Side chains at the interface of a minibinder and a Sedimenticola acyltransferase

The surface that this 73-residue minibinder covers on its target, an acyltransferase from Sedimenticola, consists of a helix and the strands and loops beside it. The helix presents a hydrophobic patch of proline, methionine and leucine among charged side chains, while the strands and loops are rich in arginine, glutamate and histidine.

Target sequence: MSRSEAVNFDGLMLAESRERISLQGRDQFRQASEAMVRQAKRTLDIFTYDLDKPVFDQGDFLEAVKQLALTCRGMGIRILLQDSERARREGHRLVDLSRRITSKIEIRRPHEDYIDHPENFIIVDRIGYIRRRNTGLYEGEANFCHPMEARLLTDFFSEVWERSEQESSLRRLHL

Starting binder sequence: MLSDEELYEMYKEYRDNYVPILSDKALKEQIKMTKEDIKIYKKYPKTPKSKKQLAASYLELEALEEELEKRNQ

Folding the sequences together gives this model.
Amino acid sequence: MSRSEAVNFDGLMLAESRERISLQGRDQFRQASEAMVRQAKRTLDIFTYDLDKPVFDQGDFLEAVKQLALTCRGMGIRILLQDSERARREGHRLVDLSRRITSKIEIRRPHEDYIDHPENFIIVDRIGYIRRRNTGLYEGEANFCHPMEARLLTDFFSEVWERSEQESSLRRLHL
Amino acid sequence: MLSDEELYEMYKEYRDNYVPILSDKALKEQIKMTKEDIKIYKKYPKTPKSKKQLAASYLELEALEEELEKRNQ
């Protein structure tokens, strides 16, 4: 048994709980992500390497994303995916969800200048975030309320997002 | 994009309303984490937005270290 108290993510409140919380291990990232996104009301931005199946392809997380999609205005859920190969090969229920709710959930490949960005993160309601410092390790942090940092991450995400769309093209299939 | 004026107002809210309520332990931990943030942000492509992220981290660190110094007085 650990001598320190385990973090209770279900007791943390989006937009109220202001302490930065160190995260280690896949289970803590999953629990923090589920707890934060369950409280989302407006937006979810996800910057991810391969859609992180242990965290994002989980029933409780997917249900939280679905509930946000039902209540958000416009394209409330934006996903930048650096490497789509694993999700394509193995399947991923967040991809399935995005195909069903195309007006609310969009996935883009990051612009070339950002394809090797070293951190992954999610931003919830532009006020909370979960940040993974290194693609190879489940190490990072969560903060359920850090308006300044969340705004700066959102501005960065939006910069990448807009450049990514500008390089996309539509392909007609009945040629 | 966040203007310099908006950034400064958000920094003041952070410095005046958030930093002072941190425990001594949390304050020291956040200093360490902010220093790591600066290392990470230095690896970002140099755009106006990424430069603002780095500048905000330096301001954040300044507020945290000033508070620690006050507590040690």

Nothing here is measured: the structures and the effects on binding are computed, and are best read as plausible estimates. Each variant is made from, and compared with, the best design so far, called the parent. All edits are in the binder, which has three helices.

The variant L7I alters a leucine in the first helix that rests against target M148. Predicted affinity decreases. The calculation finds no reliable placement for the binder, so new contacts cannot be assigned. Isoleucine branches closer to the backbone and may fit this helical site less well.

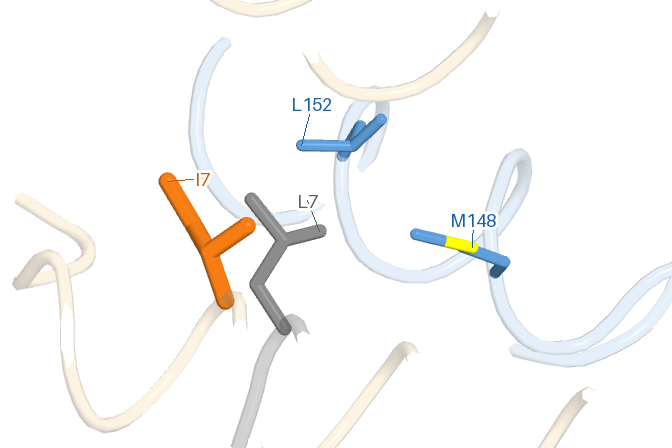
L7I beside target M148 and L152, with the old side chain in gray, the new one in orange and target residues in blue. The close-ups each come from a single predicted structure, whose polar contacts are dashed; some don't hold up in repeat predictions, and the text doesn't count them.

L7K replaces the same leucine, and its contact with target M148, with a lysine. The calculation disfavors it and leaves the binding geometry uncertain. Together, the two edits suggest that both the shape and the nonpolar character of leucine matter in this parent.

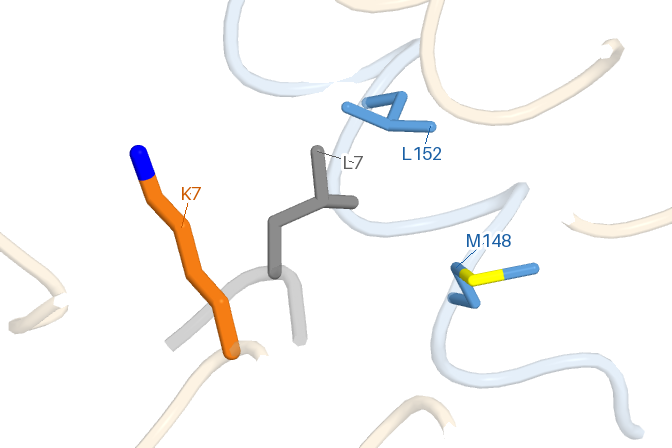
L7K laid onto the parent's pose, with target M148 and L152.

E6K reverses the charge of a first-helix glutamate that forms a salt bridge with target R151. This variant is expected to be a weaker binder. No dependable complex emerges, but repulsion between lysine and arginine is a likely cause.

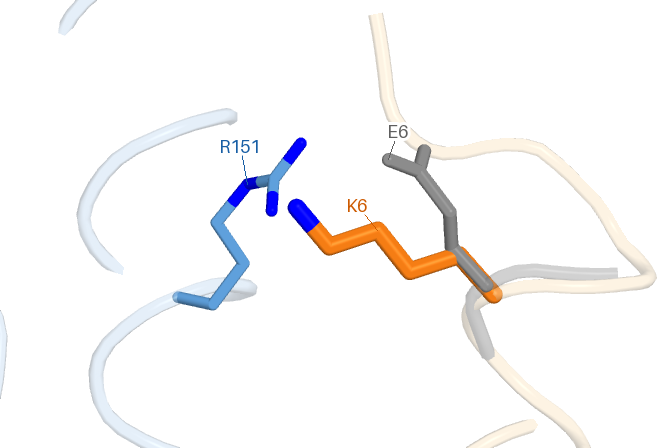
E6K superimposed on the parent's pose, next to target R151.

L2R changes a leucine in the N-terminal loop that lies against target R151 and L152 and hydrogen-bonds through its backbone to target D155. Predicted affinity falls. The binder's position is unresolved, though a positive charge plausibly sits poorly beside target R151.

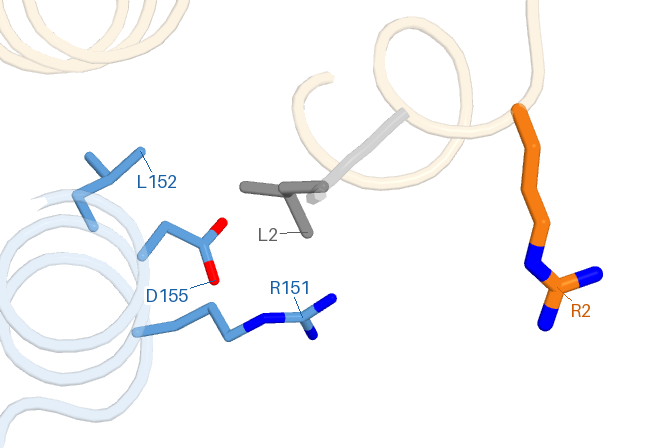
L2R laid onto the parent's pose, with target R151, L152 and D155.

In the second helix, I40E replaces an isoleucine that contacts target E119 and R133. Predicted affinity is about the same, and the parent is kept. The glutamate finds no lasting partner. Elsewhere, binder Y18 trades its hydrogen bond to the backbone of target R18 for contact with target P147, and binder I21 meets target R18, shifts that may offset the loss.

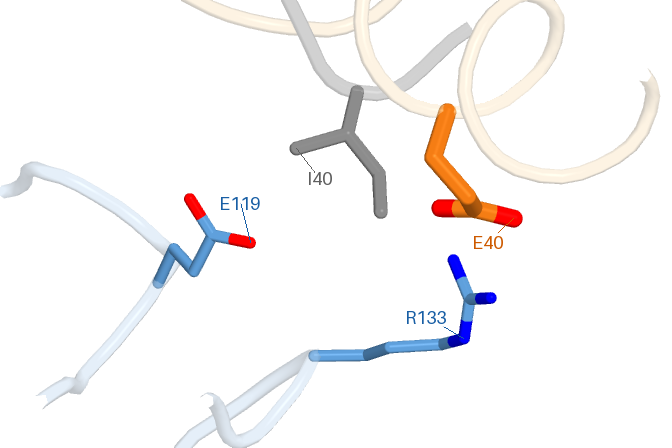
I40E with target E119 and R133.

Y11V/Y18I removes two tyrosines from the first helix. Binder Y11 only grazes target M148, whereas Y18 leans on target R18 and hydrogen-bonds to its backbone. The pair is disfavored by the calculation, which yields no trustworthy complex. Loss of the Y18 contacts is a reasonable explanation, but the two edits cannot be separated.

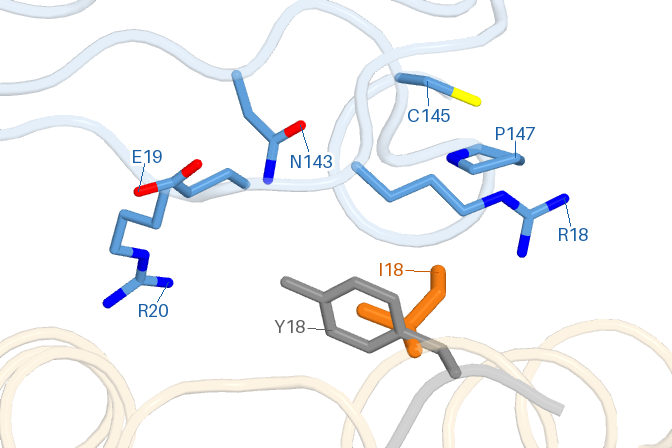
Y18I amid target residues including R18, N143, C145 and P147.

Y44N shortens a tyrosine in the loop after the second helix, which lies against target H117 and hydrogen-bonds to it and to target E119. The prediction is essentially unchanged, so the edit is not retained. Asparagine makes no persistent contact, and binder Q53 leaves target L152. The tyrosine's hydrogen bonds apparently add little.

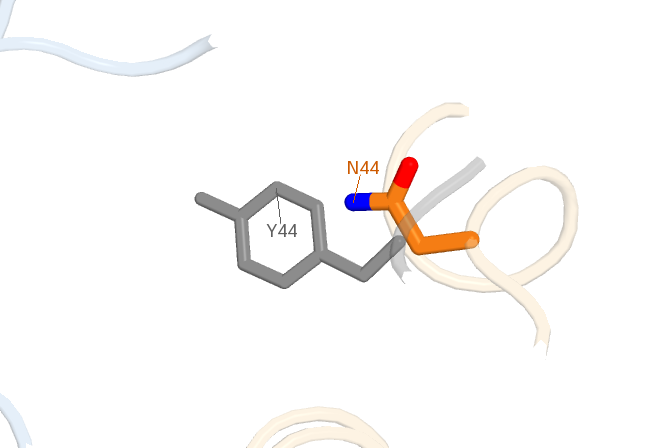
Y44N with the parent laid onto the new pose and no target residue near enough to draw.

Y18F keeps the ring that meets target R18 but removes the tyrosine's hydroxyl. Predicted affinity decreases. Although the bound arrangement is uncertain, the edit is small enough to suggest that the hydroxyl's bond to the target backbone helps seat the binder.

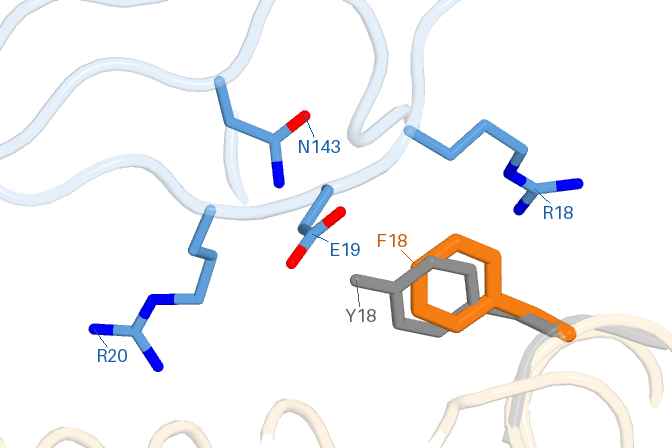
Y18F laid onto the parent's pose, with target R18, E19, R20 and N143.

L7S/Q30M changes both the leucine on target M148 and a second-helix glutamine lying against target R20. A weaker binder is expected, and its contacts cannot be read with confidence. The other edits at position 7 make the serine a suspect, leaving the methionine's effect unknown.

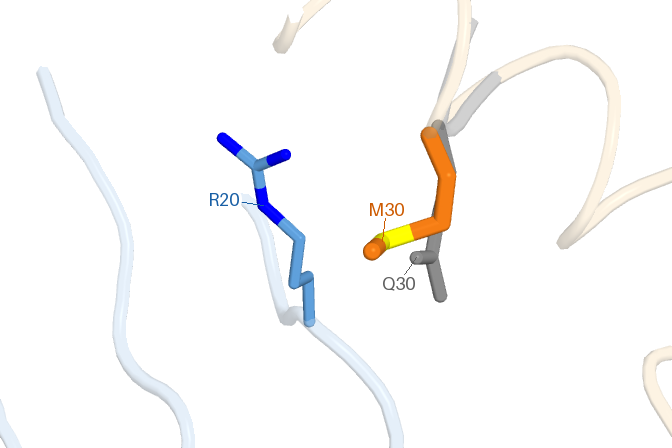
Q30M superimposed on the parent's pose, beside target R20.

L2Y/T34I enlarges the leucine next to target R151 and L152 and replaces a second-helix threonine that hydrogen-bonds to target R20. The calculation disfavors the combination and does not settle on a complex. Crowding by the tyrosine, loss of the threonine hydroxyl, or both could be responsible.

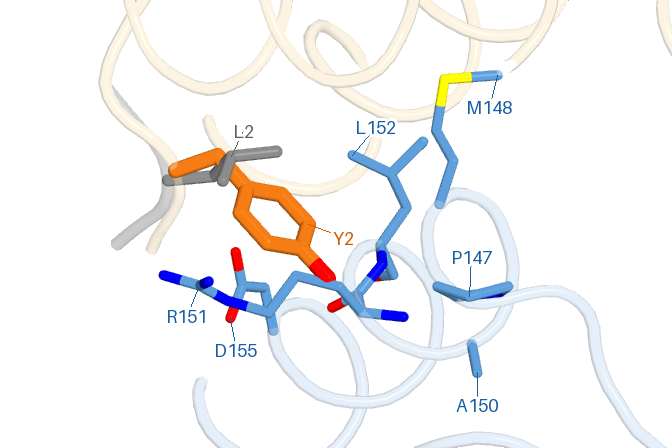
L2Y laid onto the parent's pose, near target M148, R151, L152 and D155.

Y18R/T47R substitutes arginines for the tyrosine on target R18 and a loop threonine that hydrogen-bonds to target E159. Predicted affinity drops, with no reliable structure to explain it. The result agrees with a need for tyrosine at binder position 18, although T47R may contribute.

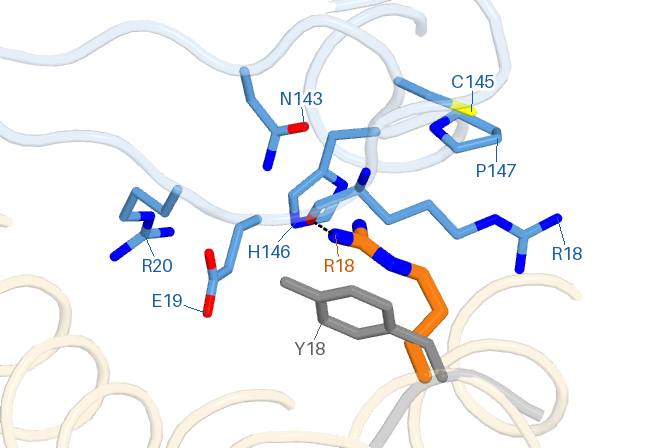
The binder edit Y18R among target residues including R18, R20, C145 and H146.

I21K/Y44W changes a first-helix isoleucine with no stable target contact, along with the tyrosine bonded to target H117 and E119. Predicted affinity increases, and this variant becomes the parent. The tryptophan spreads across target H117, P118 and E119, while the lysine lies near the like charge of target R18. Binder Y18 gains a hydrogen bond to the backbone of target C145 and binder K49 reaches target F156, although binder Y41 loses its bond to target E149. The broad indole ring plausibly suits the target loop, but neither edit can take sole credit.

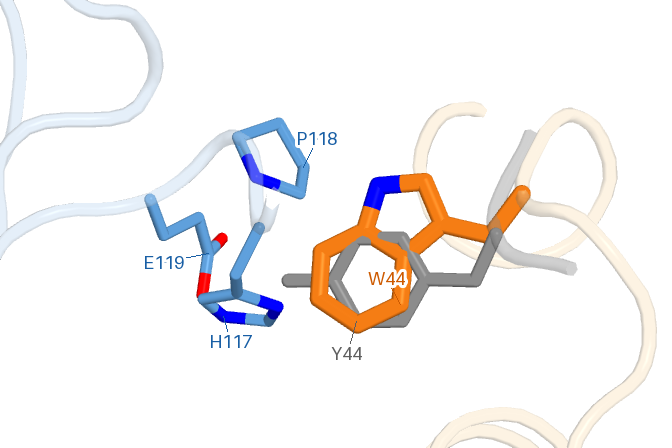
Y44W with target H117, P118 and E119, the previous parent laid onto the new pose.

M33F replaces a second-helix methionine that touches target R20 and E141. The variant is expected to bind more weakly. Phenylalanine keeps only the R20 contact, binder Q30 and T34 both disengage from that arginine, and binder Y18 loses a hydrogen bond to target N143. A rigid ring probably adapts less well here than a flexible chain.

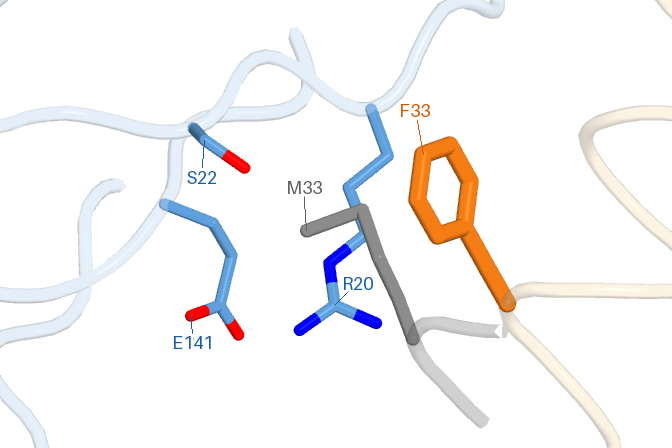
M33F with target R20, S22 and E141.

K21L removes the binder's positive charge near target R18. The calculation disfavors the edit. Leucine only brushes the arginine, and binder Y18 loses its bond to the backbone of target C145. Charge alone would suggest the opposite outcome, so the lysine may help indirectly, through the placement of Y18.

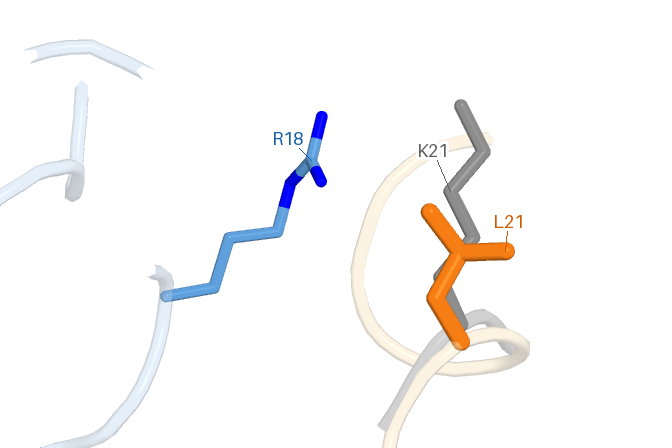
K21L beside target R18.

Q30S shortens the glutamine that lies against target R20. Predicted affinity increases greatly, and the edit is carried forward. Serine itself hardly reaches the arginine. Binder Y18 now rests on target C145, giving up its bond to the backbone of target R18, and binder L22 comes against target R18. The smaller side chain may let this region settle more closely onto the target.

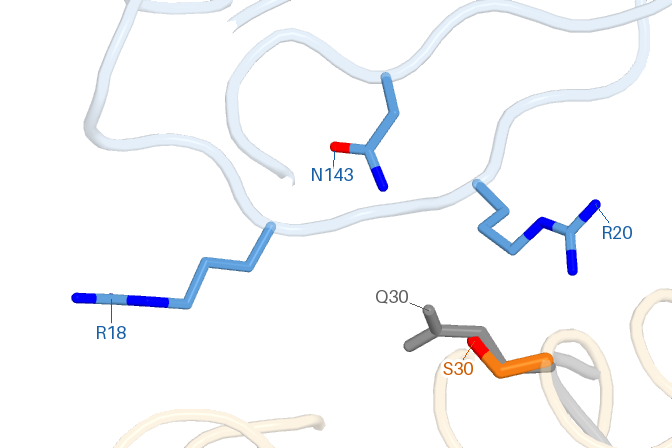
Q30S with target R18, R20 and N143.

In the third helix, E60M replaces a glutamate that, in the current parent, forms a salt bridge with target R20 and a hydrogen bond with target H146 but lies near target E149. The calculation favors this variant, which becomes the parent. Methionine nestles against target H146 and M148. Among other shifts, binder M10 moves from target P147 to L152, and binder L7 leaves target M148. Nonpolar contact and relief from repulsion by target E149 probably outweigh the lost polar bonds.

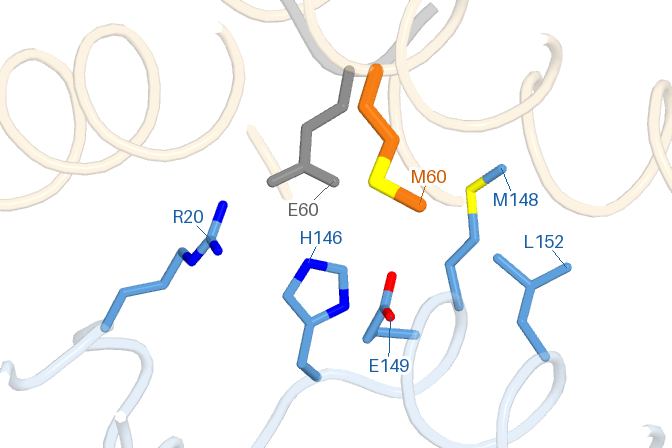
E60M with target R20, H146, M148, E149 and L152.

E29N alters a second-helix glutamate in glancing contact with target R20 and S22. Predicted affinity holds roughly steady, and the parent stays. Asparagine hydrogen-bonds to the backbone of target R20, perhaps gaining no more than it loses by giving up water.

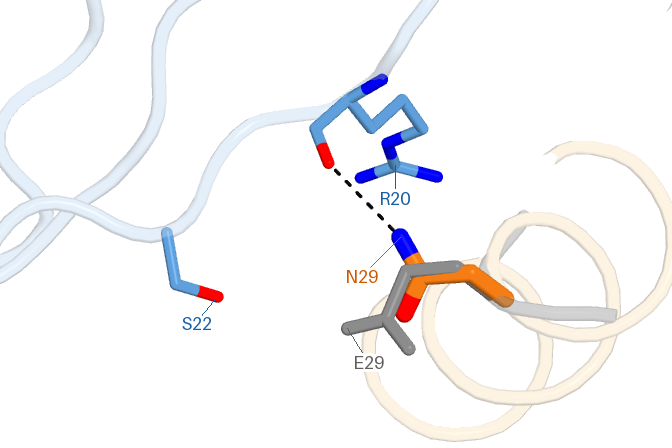
E29N with target R20 and S22.

I40D puts aspartate in place of the isoleucine that rests on target R133. A much weaker binder is expected, even though the aspartate forms a salt bridge with that arginine. The contacts do not explain the loss. Glutamate is tolerated here in an earlier parent, so aspartate's shorter reach, its poorer helix propensity or the changed background may matter more than charge.

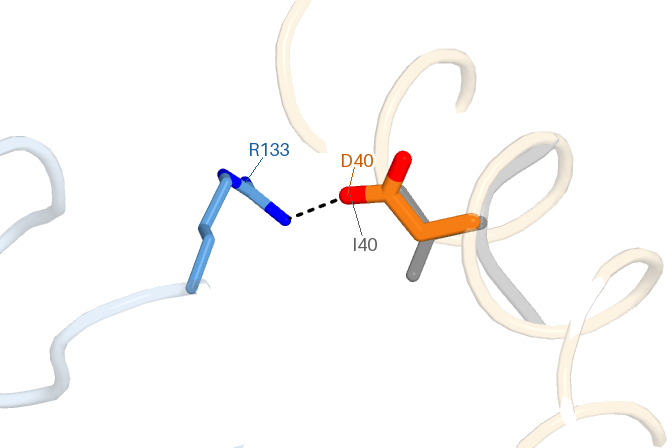
I40D beside target R133.

The best design overall carries I21K/Q30S/Y44W/E60M. It has a confidently modelled interface and is predicted to bind far more strongly than the starting design.

Final binder sequence: MLSDEELYEMYKEYRDNYVPKLSDKALKESIKMTKEDIKIYKKWPKTPKSKKQLAASYLMLEALEEELEKRNQ

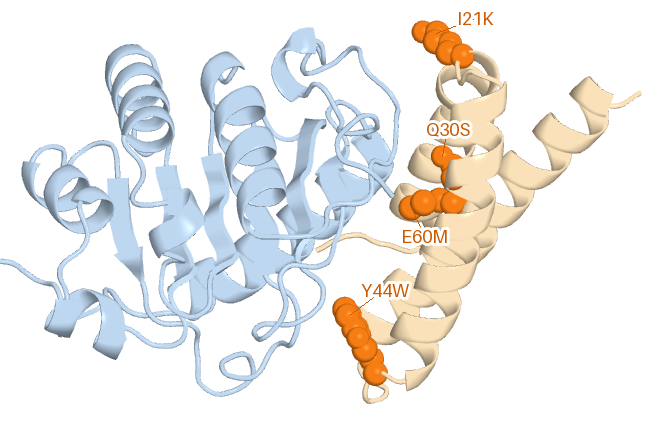
The final complex, with the target in pale blue, the binder in pale orange and side chains that differ from the start as orange spheres.

Along the target helix around M148 and L152, the predictions favor nonpolar cover, supplied by binder L2, M10, Y14, A56 and M60, with acidic E6 facing target R151. Leucine is also preferred at binder position 7 in the starting design, although its target contact is absent from the final model. Against the target loops, the favored design uses aromatic residues: tyrosine at position 18, with its hydroxyl available to the target backbone, and tryptophan at 44, accompanied by lysine at 21. Near target R20, the calculation prefers a small serine at binder position 30 and a flexible methionine at 33, while binder T34, D37 and Y41 provide polar partners for the target's arginines.

The predictions argue against positive charge near target R151 and, in the binder, against replacing Y18 or placing leucine at 21, phenylalanine at 33 or aspartate at 40. On this surface, they tend to favor a side chain that fits its surroundings over one that merely adds a hydrogen bond or salt bridge.